User: The target is a DUF4926 domain-containing protein, possibly just one domain of it. Where does my 82-residue minibinder sit on it?

Target: MDIKELDTVVLECDIAESGLAKGDIGAVVQLYSRDAVEVEFVTASGRTQALVTLKPTQIRALGPRDMPAVRQVSVA

Starting binder: SRFRDASFQERVRAIAEDVAEDDAELARELERGTDAAFASDDVAEVSRFVAALPVLSKLYLLSDSPEEREVWRQALLDLARQ

Backbone model:
């Protein structure tokens, strides 16, 4: 049940400061502690949308029963 | 840098091998792309690769239609060839 390095994860809350929304998909690129993980969120083309440090409670693992949905990142 | 850790690199390679099981072209290209990524001097490029590979691999493996699988297969090939 624990988040591990290189897990594909789904954001559970909006993070407006980083342009991230609930449902965005990324990978855990580093575990700092039980309470801090570094996640790189990527677009469908594999480009970095954001790289942020999060608590495990802000993400969940992408699972086999999930239906991934897409949104376009806004061009401001 | 964590990206130079041999055990970390082995975990990344395992992801590439798992996604490309039964697909010789994808396996060849991902192996080549992974080798190229870890040989790169550009830390941001390596970071992007090690994040994109697990995400695209998961999307590929979770696809239920041949059309969706092909979209993600092509994304993995594009990643490998960067």
């Amino acid at each position: 049940m624990d988040i591990k390095e290189l897990d594909t994860v789904v954001l559970e809350c909006d993070i407006a400061e980083s342009g991230l929304a609930k449902g965005d998909i990324g990978a855990v690129v580093q575990l700092y502690s039980r309470d801090a993980v570094e996640v790189e969120f990527v677009t469908a083309s594999g480009r970095t949308q954001a790289l942020v440090t999060l608590k495990p409670t802000q993400i969940r693992a992408l699972g086999p029963r999930d239906m991934p949905a897409v949104r376009q990142v806004s061009v401001a | 840098s964590r990206f130079r850790d041999a055990s970390f690199q082995e975990r990344v390679r395992a992801i590439a091998e798992d996604v490309a099981e039964d697909d010789a072209e994808l396996a060849r290209e991902l192996e080549r792309g992974t080798d190229a990524a870890f040989a790169s001097d550009d830390v941001a490029e390596v970071s992007r690769f090690v994040a994109a590979l697990p995400v695209l691999s998961k999307l590929y493996l979770l696809s239920d239609s041949p059309e969706e699988r092909e979209v993600w297969r092509q994304a993995l090939l594009d990643l490998a060839r960067q």

Reply: It covers a patch of strands and neighbouring loops, mainly with its third helix. The target offers nonpolar side chains there, including Leu6, Ala27 and Val42, alongside acidic Glu5 and Glu40. All structures and outcomes here are computed predictions, so real binding may differ.

User: With that binder as the baseline, what do Ala52→Thr, Pro54→Tyr and Leu56→Phe do?

Reply: They give a better predicted binder, which becomes the baseline. Leu56 only grazes target Ala44, whereas Phe56 rests against both Ala44 and Gly46, whose small size may leave room for a ring. Thr52 still meets target Gly46. Tyr54 keeps target Leu6 and the backbone hydrogen bond to Thr8, but loses Ala27. No single mutation can be credited.

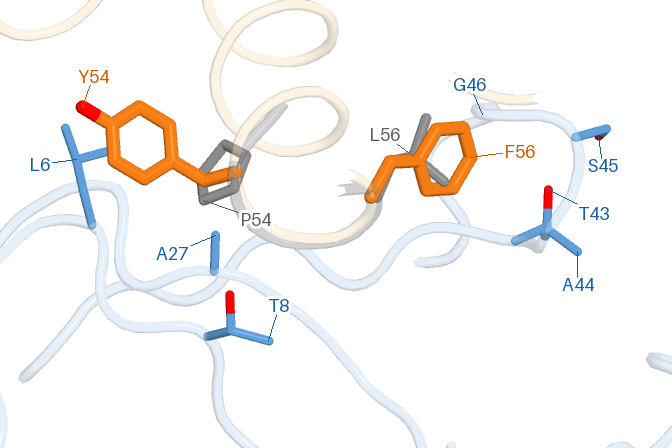
Pro54→Tyr and Leu56→Phe near target Leu6, Thr8, Ala44 and Gly46, with old side chains gray, new ones orange and target residues blue. The close-ups each come from a single predicted structure, whose polar contacts are dashed; some don't hold up in repeat predictions, and the text doesn't count them.

User: What about Phe56→Arg, Lys58→Ala and Leu62→Glu?

Reply: This variant is a far poorer predicted binder, with no reliable placement on the target. In the baseline, these positions touch target Ala44 and Gly46, Thr8, and Leu62 and Pro64, respectively. Two charges probably suit those largely nonpolar contacts badly, and alanine lacks lysine's reach.

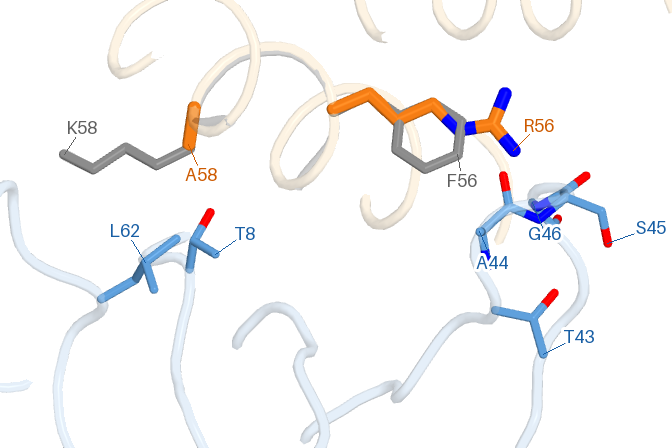
Phe56→Arg and Lys58→Ala, overlaid on the baseline pose near target Thr8, Ala44 and Gly46.

User: And Arg11→Glu, Val50→Ser and Lys58→Met?

Reply: The result is a much poorer predicted binder whose position is uncertain. Arg11 forms a salt bridge with target Glu5, so reversing its charge plausibly brings repulsion. Val50's light touch on target Leu6 and Lys58's packing on target Thr8 may also suffer.

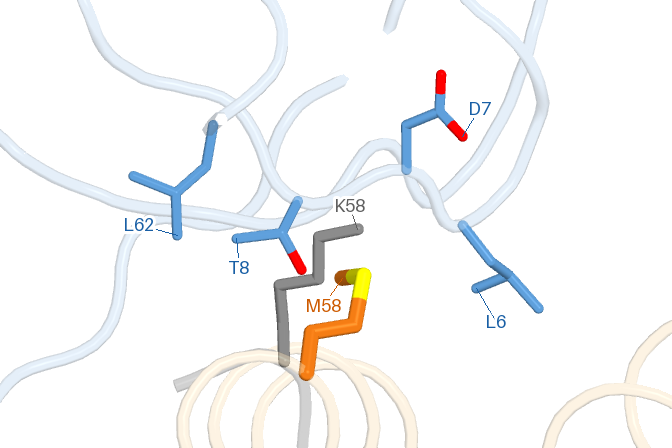
Lys58→Met, overlaid on the baseline pose near target Thr8 and Leu62.

User: How do Ser47→Phe, Arg48→Tyr and Lys58→Val fare?

Reply: They make a far poorer predicted binder, without a dependable pose. Ser47 hydrogen-bonds to target Glu40, and Arg48 to the backbone of target Gly46. Phenylalanine cannot supply the first bond, tyrosine may miss the second, and valine may fall short of target Thr8.

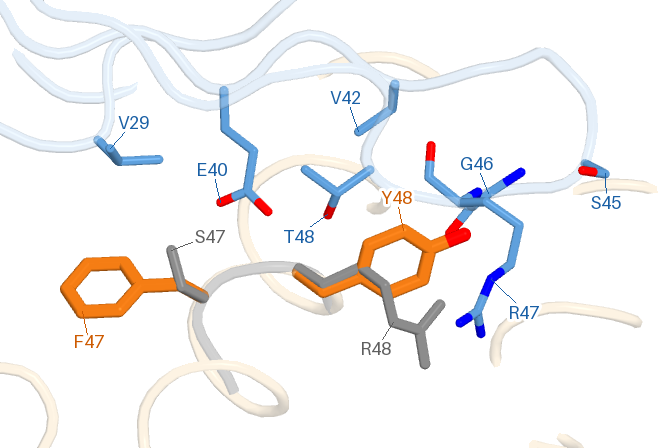
Arg48→Tyr and Ser47→Phe, overlaid on the baseline pose near target Glu40 and Gly46.

User: What happens with Glu21→Pro, Thr52→Ala and Val71→Phe?

Reply: A better predicted binder results, and all three carry forward. In the fourth helix, Phe71 reaches target Ala44 where valine has no lasting contact, and binder Trp72 joins it. Covering that loop may help. The restored Ala52 only brushes target Val42 and Gly46, while loop position 21 stays out of the interface.

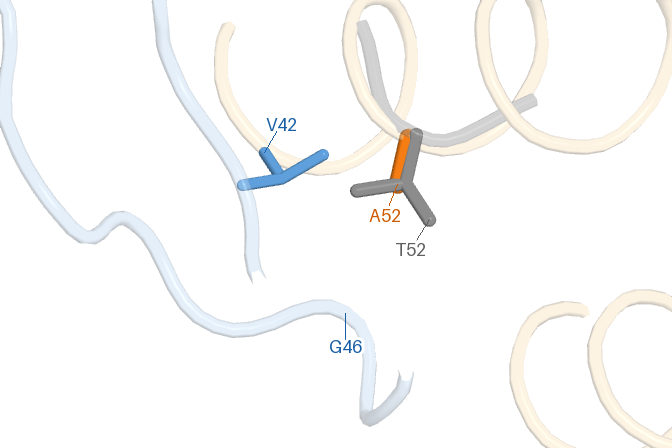
Thr52→Ala beside target Val42 and Gly46.

User: What of Arg11→Glu, Ala51→Tyr and Tyr54→Gln?

Reply: This is a much poorer predicted binder. Tyr51 adds target Leu6, Ala27 and Val29 to alanine's Glu40 contact, and Gln54 hydrogen-bonds to target Thr8 and the Leu6 backbone. However, Glu11 loses both the salt bridge and the hydrogen bond to target Glu5, and Arg48 releases target Gly46. Those losses may outweigh the added contacts.

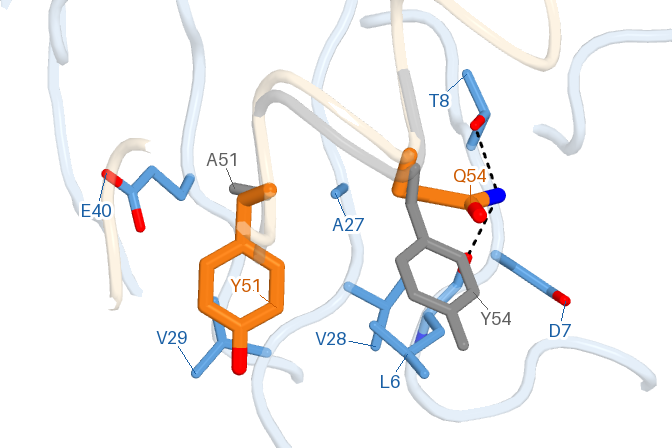
Ala51→Tyr and Tyr54→Gln near target Leu6, Thr8, Ala27, Val29 and Glu40.

User: And Arg13→Lys, Leu62→Glu and Phe71→Arg?

Reply: Together they yield a far poorer predicted binder. Binder Leu62 nestles against target Leu62 and Pro64, whereas glutamate just skims Gly63 and Pro64. Arg71 gives up the ring's contact with target Ala44. Both spots seem to prefer nonpolar partners. Position 13 has no stable target contact either way.

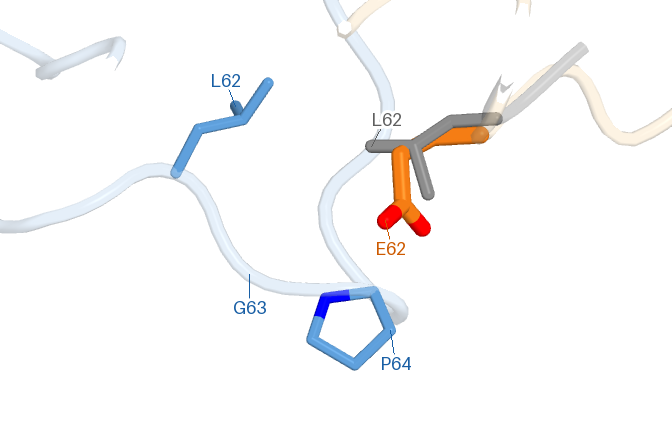
Binder Leu62→Glu beside target Leu62, Gly63 and Pro64.

User: How about Arg48→Pro, Tyr54→Gln and Phe56→Arg?

Reply: That makes a much poorer predicted binder, with no trustworthy pose. Proline removes the side chain that bonds to target Gly46 and may distort the third helix. The other mutations remove rings lying against target Leu6 and Ala44.

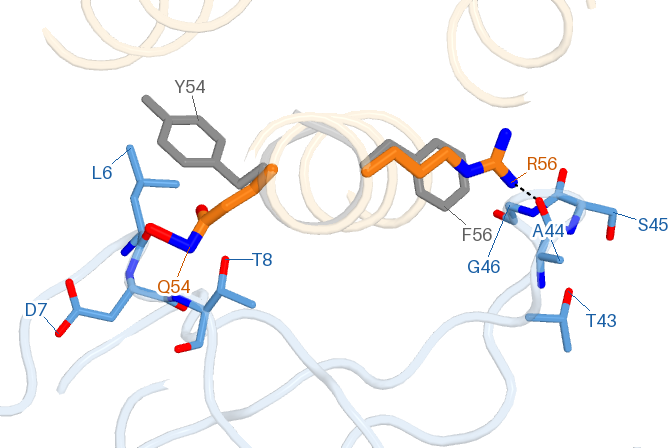
Tyr54→Gln and Phe56→Arg near target Leu6, Thr8, Ala44 and Gly46.

User: What do Ser47→Arg, Ala52→Trp and Val55→Ile do?

Reply: The variant is a far poorer predicted binder and cannot be placed reliably. All three side chains grow: Ser47 at target Glu40, Ala52 near target Gly46, and Val55 on target Ile25, Gly26, Ala27 and Val42. Crowding is a plausible cause.

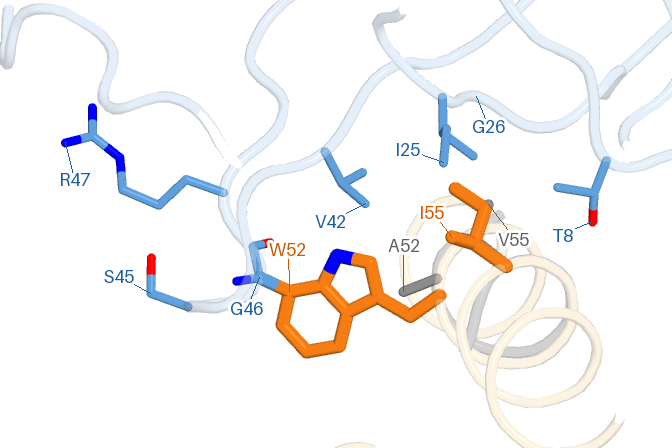
Val55→Ile and Ala52→Trp near target Ile25, Gly26, Val42 and Gly46.

User: And Arg48→Lys, Ala52→Gly and Trp72→Ala?

Reply: These produce a much poorer predicted binder, its pose unresolved. Lysine keeps the charge but may not reproduce arginine's bond to target Gly46. Glycine can loosen a helix, and Ala72 lacks the ring that covers target Ala44.

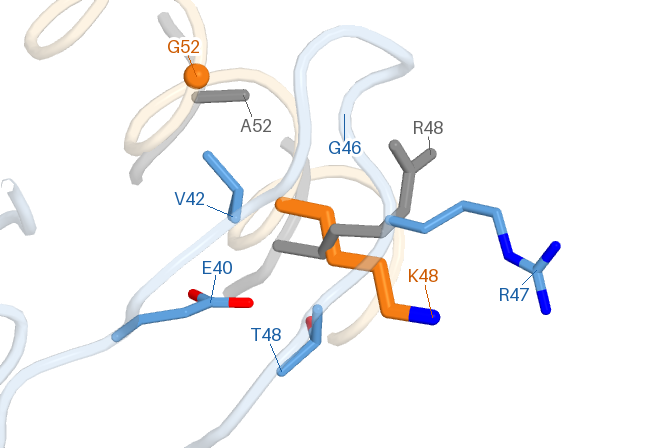
Arg48→Lys and Ala52→Gly near target Glu40, Val42 and Gly46.

User: What about Arg48→Gly, Ala51→Leu, Leu59→Ile and Leu62→Phe?

Reply: It is a far poorer predicted binder, lacking a clear placement. Glycine has no side chain to reach target Gly46, and Leu51 may crowd target Glu40. Reshaping the two binder leucines could upset their fit against target Pro68, Leu62 and Pro64.

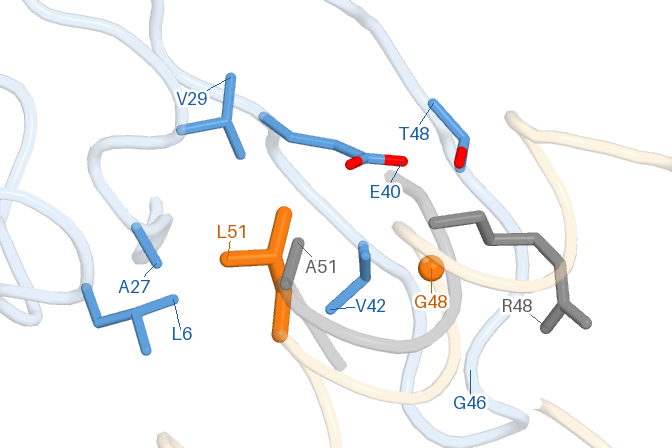
Ala51→Leu and Arg48→Gly near target Val29, Glu40 and Gly46.

User: How do Ile15→Leu, Asp18→Arg, Val46→Ile and Tyr60→Phe fare?

Reply: They give a better predicted binder and the new baseline. None of these positions, in the first and third helices, steadily touches the target before or after. Elsewhere, binder Gln82 gains a hydrogen bond to the target's Ser45 backbone, while Arg48 comes near the like-charged target Arg47. The contacts do not clearly explain the gain.

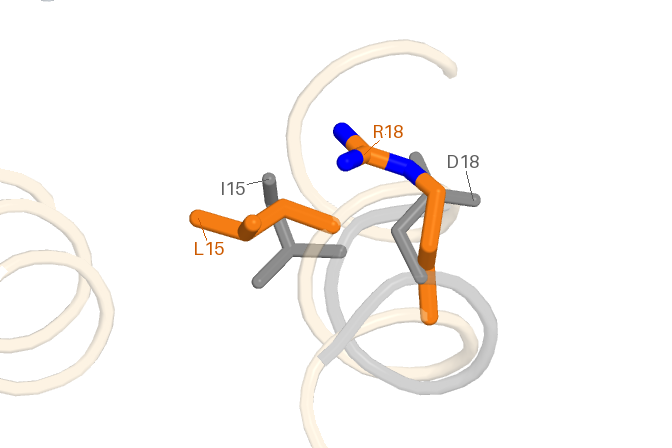
Ile15→Leu and Asp18→Arg, with no target residue close enough to draw.

User: What happens with Phe8→Tyr, Arg48→Met and Ala75→Ile?

Reply: A much poorer predicted binder emerges. Met48 lies along target Gly46, Arg47 and Thr48, removing the like-charge pairing but also the backbone hydrogen bond. Tyr8 only grazes target Glu5 and Leu6, where phenylalanine packs, and position 75 still just brushes target Ala44. Either the lost bond or the looser ring could matter.

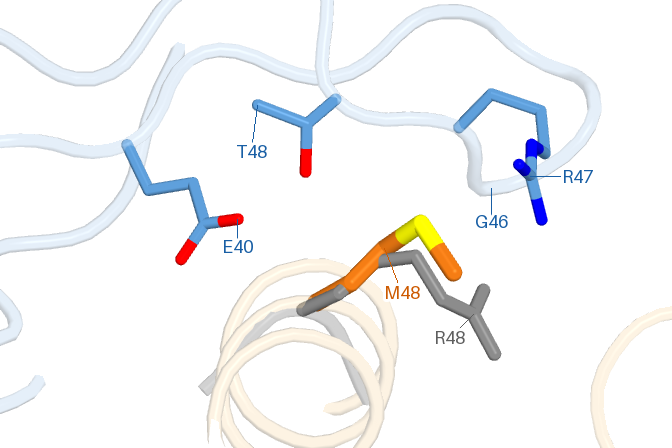
Arg48→Met beside target Gly46, Arg47 and Thr48.

User: And Ser47→Tyr, Val55→Thr and Phe56→Val?

Reply: This variant is a far poorer predicted binder with no settled pose. Tyrosine may be too long to keep serine's bond to target Glu40, and Val56 too small to cover target Ala44 and Gly46. Thr55 adds a hydroxyl where valine meets the target's strands, but its share cannot be separated.

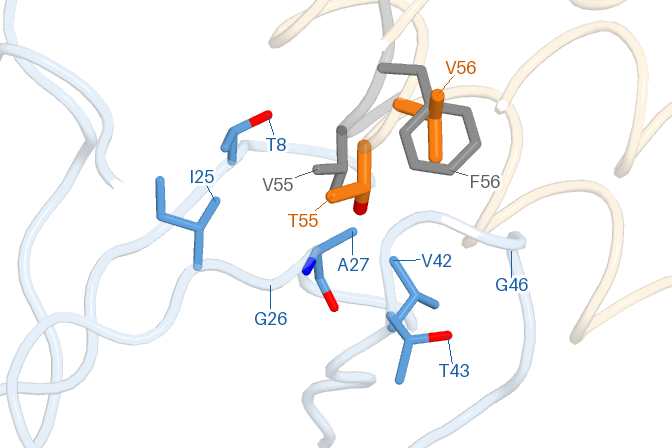
Val55→Thr and Phe56→Val near target Ile25, Ala27, Val42 and Gly46.

User: What of Arg48→Gly, Phe56→Arg and Leu62→Ile?

Reply: They make a much poorer predicted binder, of uncertain placement. The target loop around Gly46 loses both its hydrogen-bonding partner and the Phe56 ring, which probably matters. Isoleucine may also fit target Leu62 and Pro64 less well.

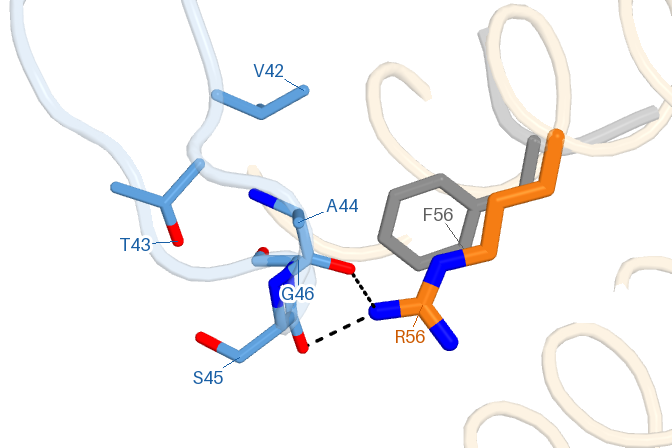
Phe56→Arg near target Val42, Ala44 and Gly46.

User: How about Ala24→Pro, Tyr54→Ile and Val55→Thr?

Reply: This is a better predicted binder, and it becomes the baseline. Ile54 keeps tyrosine's contacts and adds packing against target Thr8 and Ala27, suggesting that a compact branched side chain suits these strands. Thr55 touches them more lightly than valine, so threonine is tolerated in this combination. Position 24, in the second helix, stays outside the interface. Binder Val12, Phe56 and Lys58 gain target Leu6, Val42 and Leu62, respectively. The like-charge pairing disappears, as do the packing on target Pro64 and the bond to Ser45.

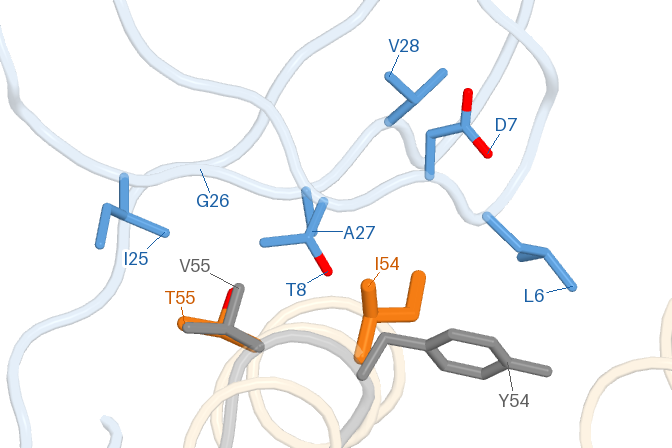
Tyr54→Ile and Val55→Thr near target Leu6, Thr8, Ile25 and Ala27.

User: Which design is best overall?

Reply: That latest baseline, a far better predicted binder than the start, with a confidently modelled interface. It carries Ile15→Leu, Asp18→Arg, Glu21→Pro, Ala24→Pro, Val46→Ile, Pro54→Ile, Val55→Thr, Leu56→Phe, Tyr60→Phe and Val71→Phe.

Final binder: SRFRDASFQERVRALAERVAPDDPELARELERGTDAAFASDDVAEISRFVAALITFSKLFLLSDSPEEREFWRQALLDLARQ

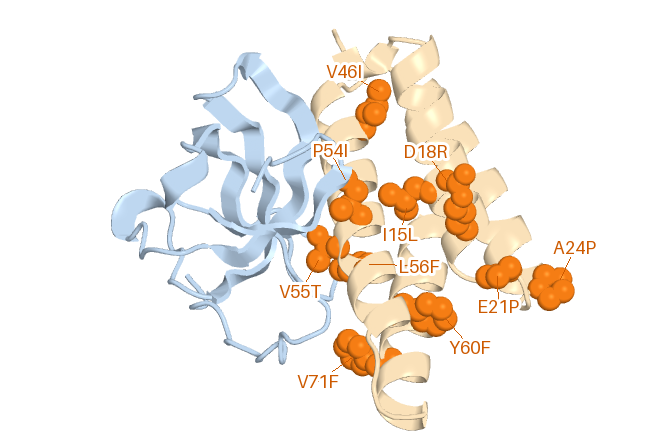
The final complex, with the target pale blue, the binder pale orange and side chains that differ from the start as orange spheres.

User: What does this target want from a binder?

Reply: The predictions favor aromatic cover for the target's Ala44 loop, from binder Phe56, Phe71 and Trp72, and nonpolar packing around target Leu6, from binder Phe8, Val12 and Ile54. They also favor keeping Lys58 against target Thr8, and binder Leu59 and Leu62 against target Pro68 and Leu62. The preferred polar links run from binder Arg2 and Arg11 to target Glu5, Ser47 to target Glu40, and Arg48 to the target's Gly46 backbone.

They disfavor binders with glutamate at 11 or 62, arginine at 56 or 71, bulky residues at 47, 51 or 52, or replacements for Arg48 or Lys58. Because every variant combines mutations, each single-position preference remains an inference.